# A helical minibinder against a Leptospira YdhG-like protein

The starting design is a 68-residue minibinder that lays its first helix across strands and loops of a YdhG-like domain-containing protein from Leptospira, with its second helix adding a small contact patch.

Target: MTQKKNHFQKFTNQDVAETFADYSPSVREKLFHLRELIFETAKEAQGVGKVEEVLKWGQPSYITPESKSGTTIRIDALKGESKEYAIFFHCQTDLISRFRKLYPKKFRFEGNRSIIFSENTKIPEKELKQCISFALTYHSDKKKKLN

Starting design: QRHRRRSRRSYTREDLEYMMEQMMDDLSMMLYRIERAGGEEAERLKREARRQMRKRMREFLEALAALQ

A model of the two together, with the target as the first chain:
């Protein structure tokens, strides 16, 4: 595959754009892939609406302040020579514990907040989009249970 | 004497609860990074974390003042 440049989400936050420009090329490409999955999932999921991309503590972050449907998702490169990267979920939620039960062999989990990838790992897109969907609808799913 | 104007619409309980969740997530990540850093880098991160938390608290207090 020599090219994967299609219909990517434009940057609306210049600080995030600059952060992406600072990643190494191989990790940047992988982080673009995660970013695309986040925006794709938001469009497919009910009640999420607009996802706002902001820089939080130096990390590209994805929030739903208008709908308030979900909790924060972050992505970032990991430090070191391994060329690892991760997607992070809100550590005060039960999301990672739910993901461990649903996908015990699909991901490398760390603690109660992260899924870690190396540049050599194929992203399980279907399973990851489900995890992203749970995060993006976290609060609205709780409201449906209470109704 | 100049009037300070707040043209922002009112906030709901749900808005404030969402802001609190965001602040807790930010703090948790800031603490995580401070604990892993050492020496001068940890001190720099603490100063940045204090600045960011002050900003978030100010935004929250303004929203609280506008609670319906």
């Amino acid at each position: 595959m020599t090219q994967k440049k299609n219909h990517f989400q434009k940057f609306t936050n210049q600080d995030v754009a600059e952060t992406f420009a600072d990643y190494s090329p191989s990790v940047r490409e992988k982080l673009f892939h995660l970013r695309e999955l986040i925006f794709e999932t938001a469009k497919e999921a009910q009640g999420v609406g607009k996802v706002e991309e902001v820089l939080k503590w130096g990390q590209p972050s994805y929030i739903t302040p208008e709908s308030k449907s979900g909790t924060t998702i972050r992505i970032d490169a990991l430090k070191g020579e391994s060329k690892e990267y991760a997607i992070f979920f809100h550590c005060q939620t039960d999301l990672i514990s739910r993901f461990r039960k649903l996908y015990p062999k699909k991901f490398r989990f760390e603690g109660n907040r992260s899924i870690i990838f190396s540049e050599n790992t194929k992203i399980p897109e279907k399973e990851l989009k489900q995890c992203i969907s749970f995060a993006l609808t976290y609060h609205s799913d709780k409201k449906k249970k209470l109704n | 004497q100049r009037h300070r104007r707040r043209s922002r619409r009112s906030y709901t309980r749900e808005d404030l609860e969402y802001m609190m969740e965001q602040m807790m997530d930010d703090l948790s990540m800031m603490l995580y990074r401070i604990e892993r850093a050492g020496g001068e880098e940890a001190e720099r991160l603490k100063r940045e974390a204090r600045r960011q938390m002050r900003k978030r608290m100010r935004e929250f207090l303004e929203a609280l003042a506008a609670l319906q």

Along helix 1, binder E14 and D15 pair with target K143 and K68, and binder Y18 rests on the loop around target P65. Binder E21 meets target H90 and H139, while binder Q22, D25 and D26 face a basic patch formed by target K56 and R74. Further on, both binder helices gather around target W57.

All structures and effects on binding here are computed estimates, and none has been tested experimentally. Each candidate is compared with the baseline, the best design so far, and changes always refer to binder residues.

## Candidate 1: E21M

E21 lies against target H90 and H139 and hydrogen-bonds to the latter. With methionine there, predicted binding is reduced. M21 still touches H139 but loses the hydrogen bond and the H90 contact, and binder Q22 releases target K56. The histidines probably prefer a polar partner.

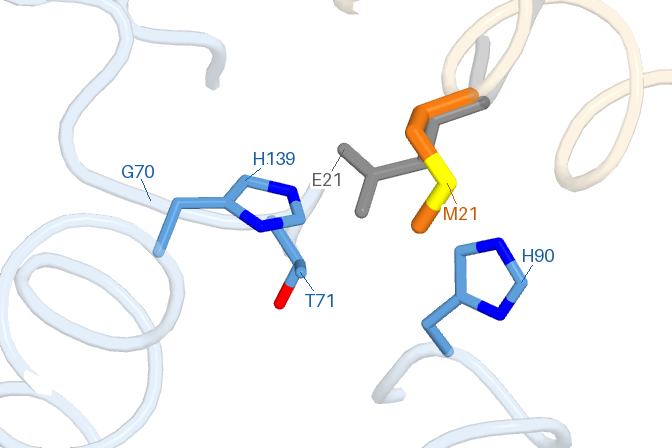
E21M, with the old side chain gray, the new one orange, and target G70, T71, H90 and H139 blue. Here and below, any dashes link polar atoms that lie close in one sampled model; the description keeps to bonds found in a majority of the models.

## Candidate 2: D15N and Q22N

D15 forms a salt bridge with target K68, and Q22 hydrogen-bonds to target K56 and T72. Predicted binding is reduced. The asparagines only graze those partners, and binder E14 and Y18 also lose interactions. New contacts farther along the helix apparently cannot offset the lost charge at 15 and shorter reach at 22.

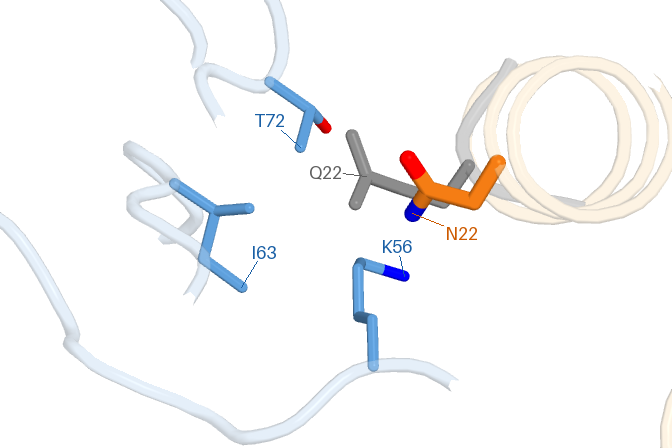
Q22N beside target K56, I63 and T72.

## Candidate 3: Y18F, M30L and A49R

Y18 hydrogen-bonds to the backbone of target T64, while M30 and A49 touch target W57. Together these changes reduce predicted binding. F18 still covers the loop but has no hydroxyl for the bond, L30 stays on W57, and R49 finds no stable partner. The loss at either 18 or 49 could be responsible.

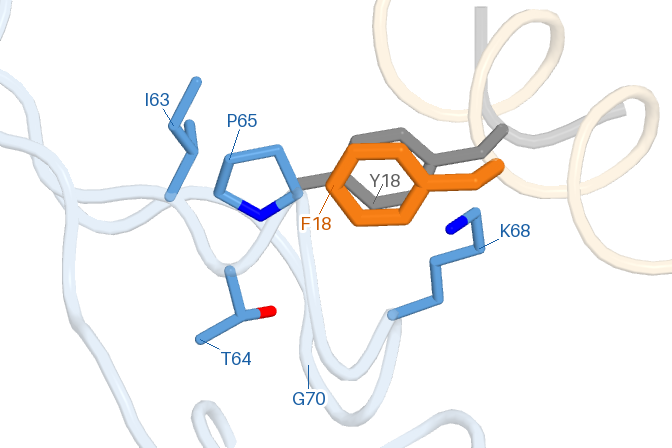
Y18F with target T64, P65 and K68.

## Candidate 4: E21H and A49L

E21 contacts target H90 and H139, and A49, on helix 2, touches target W57. Predicted binding is essentially unchanged, so the baseline stays. H21 keeps only packing against H139, L49 remains on W57, and binder R56 comes near the like charge of target K56. The changes may be neutral individually, or they may cancel.

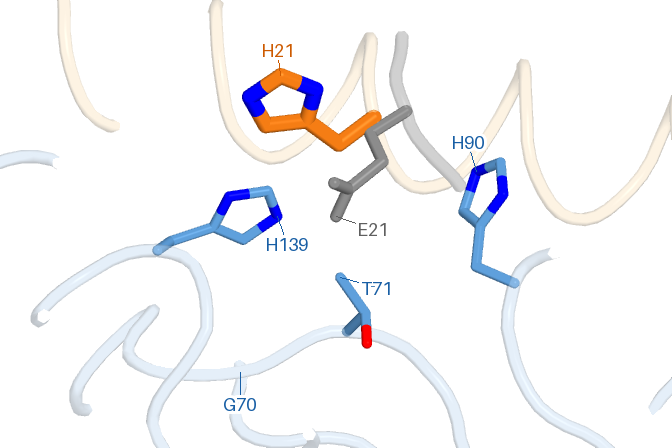
E21H near target H90 and H139.

## Candidate 5: E21Q, D26L and M29Q

E21 bonds to target H139, D26 pairs with target K56 and R74, and M29 nestles among target W57, R74 and F88. Predicted binding is sharply reduced. The binder cannot be placed reliably, leaving no new contacts to interpret. Removing the acid from the basic patch is one plausible cause.

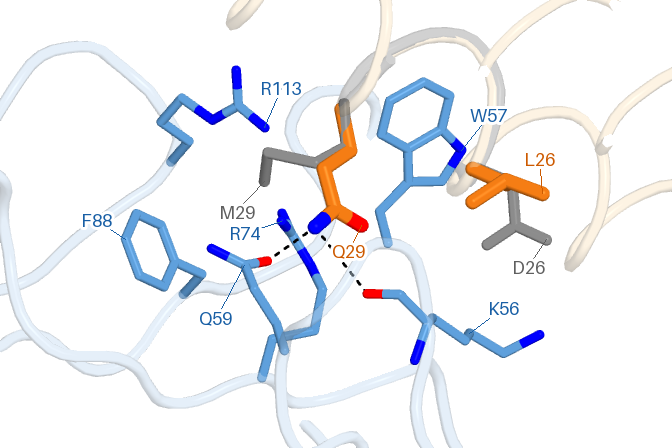
M29Q and D26L among target K56, W57, R74 and F88.

## Candidate 6: E21K, M30P and E48D

E21 faces target H90 and H139, while M30 and E48 lean on target W57. The result is reduced predicted binding. K21 retains only packing with H139, and the shorter D48 hardly reaches W57. P30 still touches the tryptophan, although proline may strain the helix, so any of these changes could contribute.

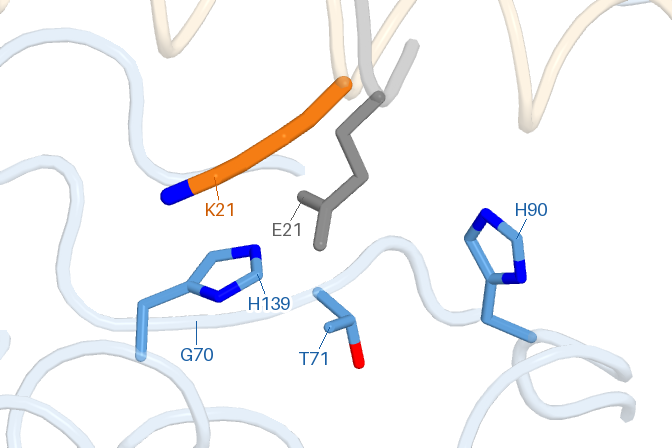
E21K alongside target T71, H90 and H139.

## Candidate 7: D26F, M30I and R33F

D26 bridges target K56 and R74, M30 contacts target W57, and R33 hydrogen-bonds to that tryptophan's backbone. Predicted binding is greatly reduced, and no convincing arrangement of the complex emerges. A bulky, uncharged ring probably suits the basic patch poorly, though D26F is not tested alone.

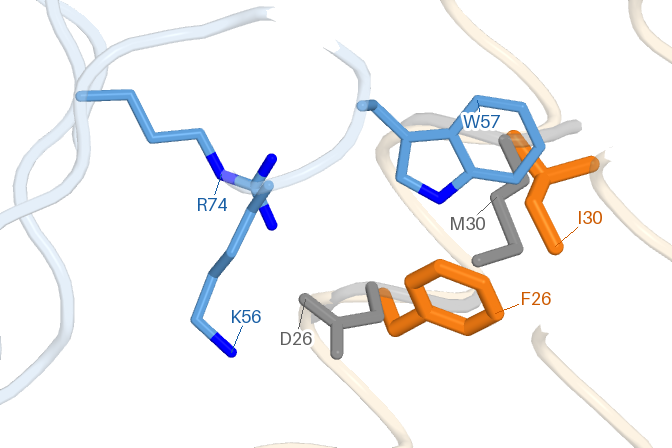
D26F and M30I with target K56, W57 and R74.

## Candidate 8: E21D and A49L

E21 touches target H90 and H139 but bonds only to H139, and A49 sits against target W57. Predicted binding is improved, and both changes enter the baseline.

D21 hydrogen-bonds to H90 as well as H139, and adds a backbone hydrogen bond with H90. Binder D25 gains contacts with target T72 and H90, while L49 lies against W57. Candidate 4 differs only at position 21, so aspartate outperforms histidine here, probably because a short carboxylate fits the target histidines well. What leucine adds is not separately established.

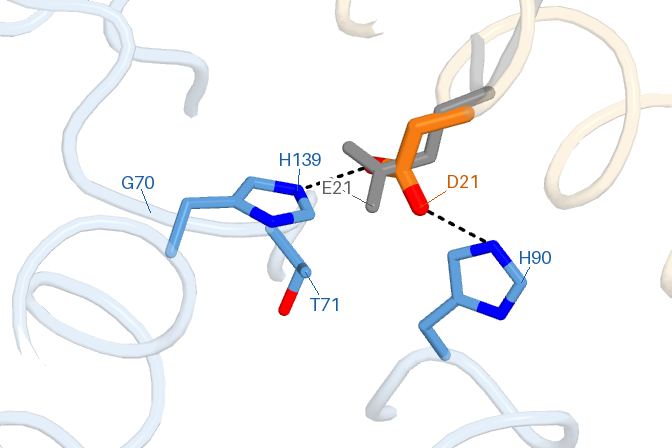
E21D with target G70, T71, H90 and H139.

## Candidate 9: Y18F, D26A and E48N

Y18 bonds to the backbone of target T64. D26 now engages target W57 as well as K56 and R74, and E48 also touches W57. This combination strongly reduces predicted binding and leaves the binder's placement uncertain. Losing the hydroxyl and the central acid together may loosen separate parts of the interface.

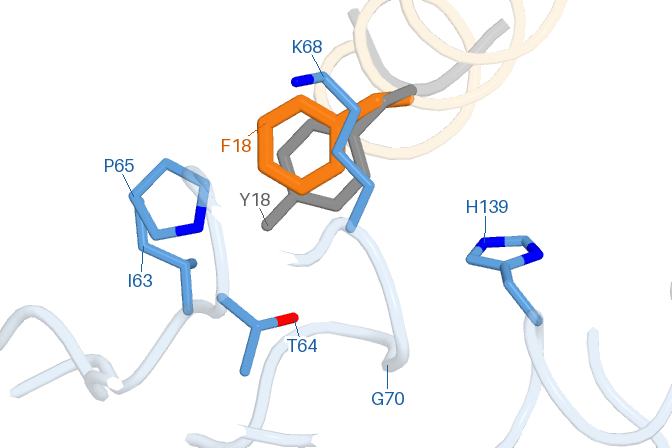
Y18F near target T64, P65, K68 and H139.

## Candidate 10: Y18E and R33H

Y18 covers target T64, P65 and K68, and R33 bonds to the backbone of target W57. Predicted binding is greatly reduced. The binder shifts, E18 makes no lasting contact, and H33 bonds to target Q59 instead. Binder E14 and D15 also lose contacts, suggesting that the ring helps seat this end of the helix.

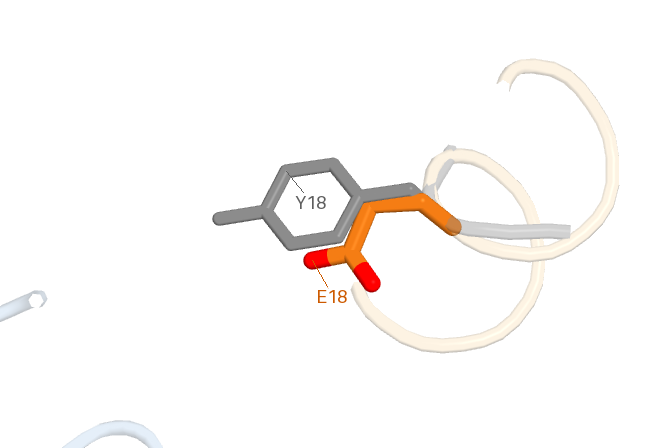
Y18E, with the old binder laid onto the new pose and no target residue close enough to draw.

## Candidate 11: Q52H

Q52, on helix 2, rests against target W57. Histidine improves predicted binding and is carried forward. H52 touches the same tryptophan, so the contacts alone do not explain the gain. Its flat ring may fit the indole better than a flexible amide does.

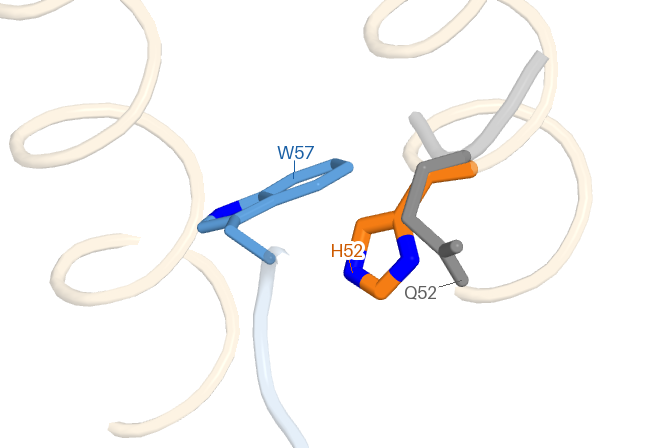
Q52H beside target W57.

## Candidate 12: Y18E and M30I

Y18 holds the target loop at T64, P65 and K68, and M30 touches target W57. With both replaced, predicted binding is severely reduced, and the model finds no dependable placement. The change shared with candidate 10 is Y18E, which points toward loss of the ring without excluding a cost from isoleucine.

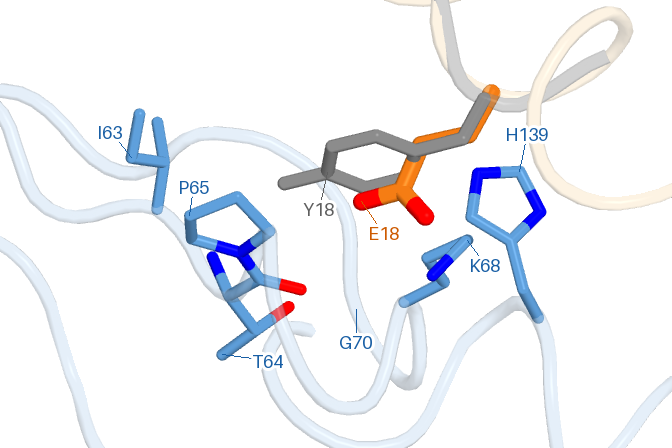
Y18E laid onto the earlier design's pose, near target T64, P65 and K68.

## Candidate 13: E17D, M30A and R58A

M30 contacts target W57, whereas E17 and R58 have no consistent partner on the target. Predicted binding is strongly reduced. A30 still touches W57, D17 and A58 remain unengaged, and binder E14 loses its packing with target K68. The contacts hardly explain so large a drop, which might instead involve the binder's own helical stability.

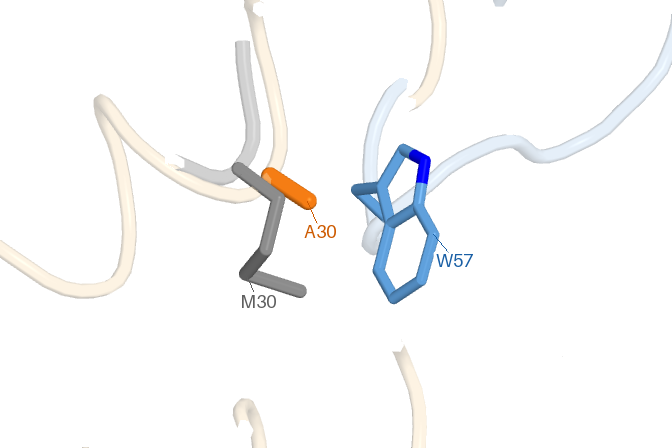
M30A next to target W57.

## Candidate 14: Y18F and D21I

Y18 hydrogen-bonds to the backbone of target T64, and D21 to target T71, H90 and H139. Predicted binding is reduced by a wide margin, with no trustworthy bound structure. Neither new side chain can hydrogen-bond, so the pair probably strips polar anchors from neighbouring helical turns.

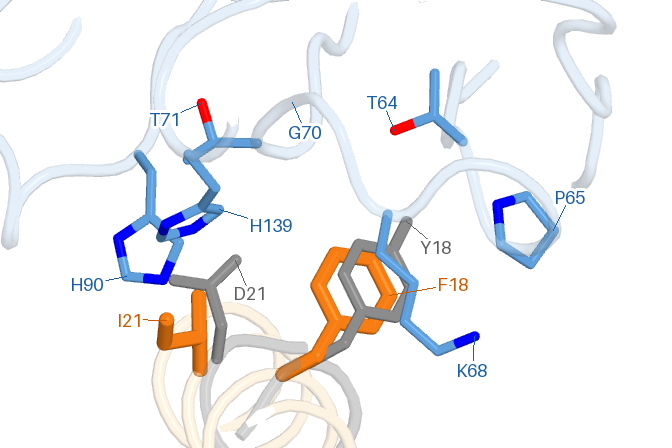
Y18F and D21I with target T64, P65, T71, H90 and H139.

## Candidate 15: E14V and M30Y

E14 touches target K68 and forms a salt bridge with target K143, while M30 lies on target W57. These changes greatly reduce predicted binding. V14 retains only K68. Y30 stays on W57, but binder D26 loses hold of that residue. The missing charge pair, crowding by tyrosine, or both could account for this.

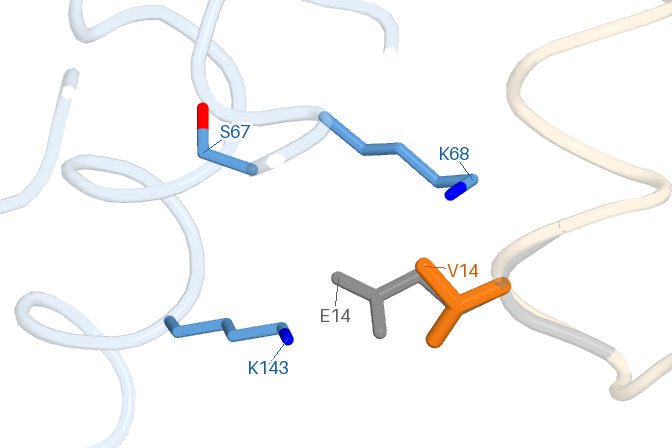
E14V near target S67, K68 and K143.

## Candidate 16: M24K, M30A and R33L

M24 just brushes target H90, M30 touches target W57, and R33 bonds to the W57 backbone. Predicted binding is improved, and all three changes join the baseline.

L33 trades the hydrogen bond for packing against W57, A30 keeps its contact, and K24 only skims target H90 and Q92. Binder D26 gains packing with target K56 and binder S28 bonds to target R113, although binder D21 and D25 give up some contacts. A small residue at 30 with leucine a turn away may accommodate the indole well. M30A also appears in candidate 13, however, and no single change can take the credit.

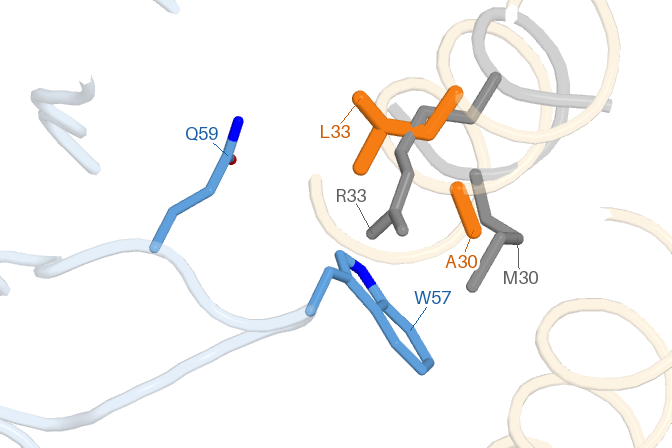
R33L and M30A with target W57 and Q59.

## Candidate 17: Y18D

Y18 lies across target T64, P65 and K68 and bonds to the T64 backbone. Aspartate reduces predicted binding. D18 has no stable contact, and binder E14 and D15 lose their salt bridges to target K143 and K68. As a lone change, it supports the idea that tyrosine positions the neighbouring acids as well as covering the loop.

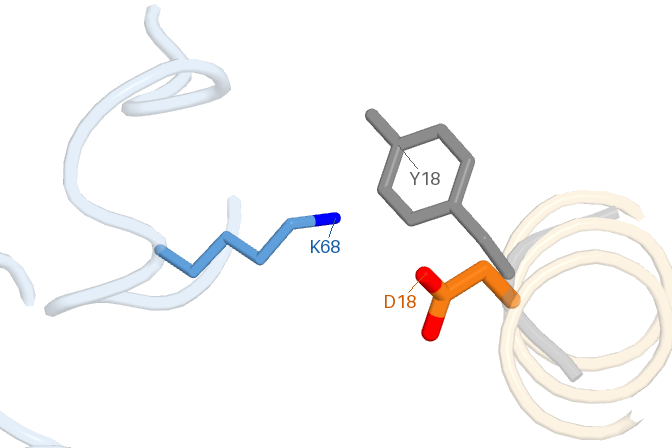
Y18D near target K68, with the old binder laid onto the new pose.

## Candidate 18: D15N, M29I and E48Q

D15 pairs with target K68, M29 reaches target W57, Q59, R74 and F88, and E48 touches W57. Predicted binding is sharply reduced. N15 keeps its packing without the salt bridge, I29 no longer reaches F88, and Q48 stays on W57. Lost negative charge and the shorter, branched side chain at 29 are both plausible causes.

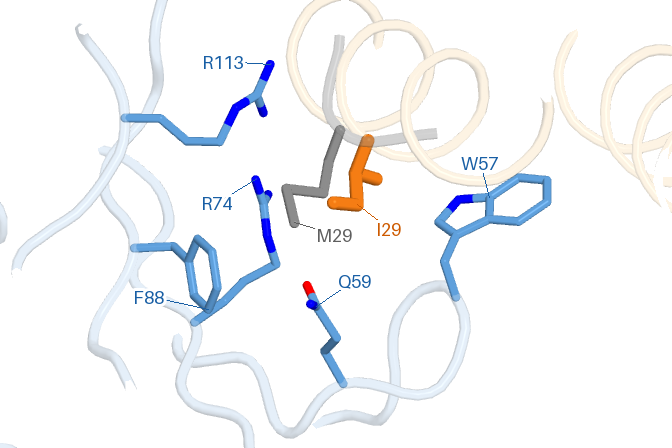
M29I among target W57, Q59, R74 and F88.

## The resulting design

The best design is candidate 16, which carries E21D, M24K, M30A, R33L, A49L and Q52H. Its predicted binding is greatly improved over the start, and its interface is modelled with confidence.

Final design: QRHRRRSRRSYTREDLEYMMDQMKDDLSMALYLIERAGGEEAERLKRELRRHMRKRMREFLEALAALQ

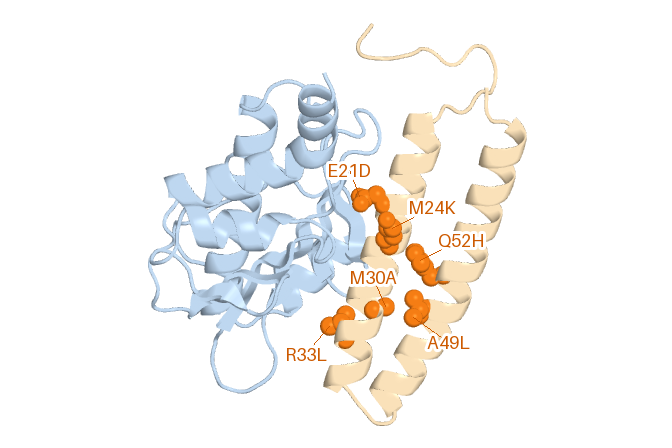
The final complex, with the target pale blue, the binder pale orange and side chains that differ from the start as orange spheres.

## What this target wants from a binder

The predictions favor a helix with acids spaced to meet the target's lysines, arginine and histidines. Binder E14 and D15 pair with target K143 and K68, binder D21 bonds to target H90 and H139, and binder D25 and D26, assisted by Q22, serve the patch at target K56 and R74. At binder position 18 they favor tyrosine, whose ring covers the target loop while its hydroxyl reaches the backbone.

Around target W57, the predictions favor close packing: a long, flexible methionine at binder position 29 that also reaches target F88, alanine at 30 combined with leucine at 33, and L49 and H52 beside E48 on helix 2. Of these, only H52 is tested alone.

They argue against an acid at binder position 18 or a hydrophobic residue at 21, both supported by single changes. Removing the charge at 14, 15 or 26, or replacing M29, also looks costly for predicted binding, though that evidence comes entirely from combined changes.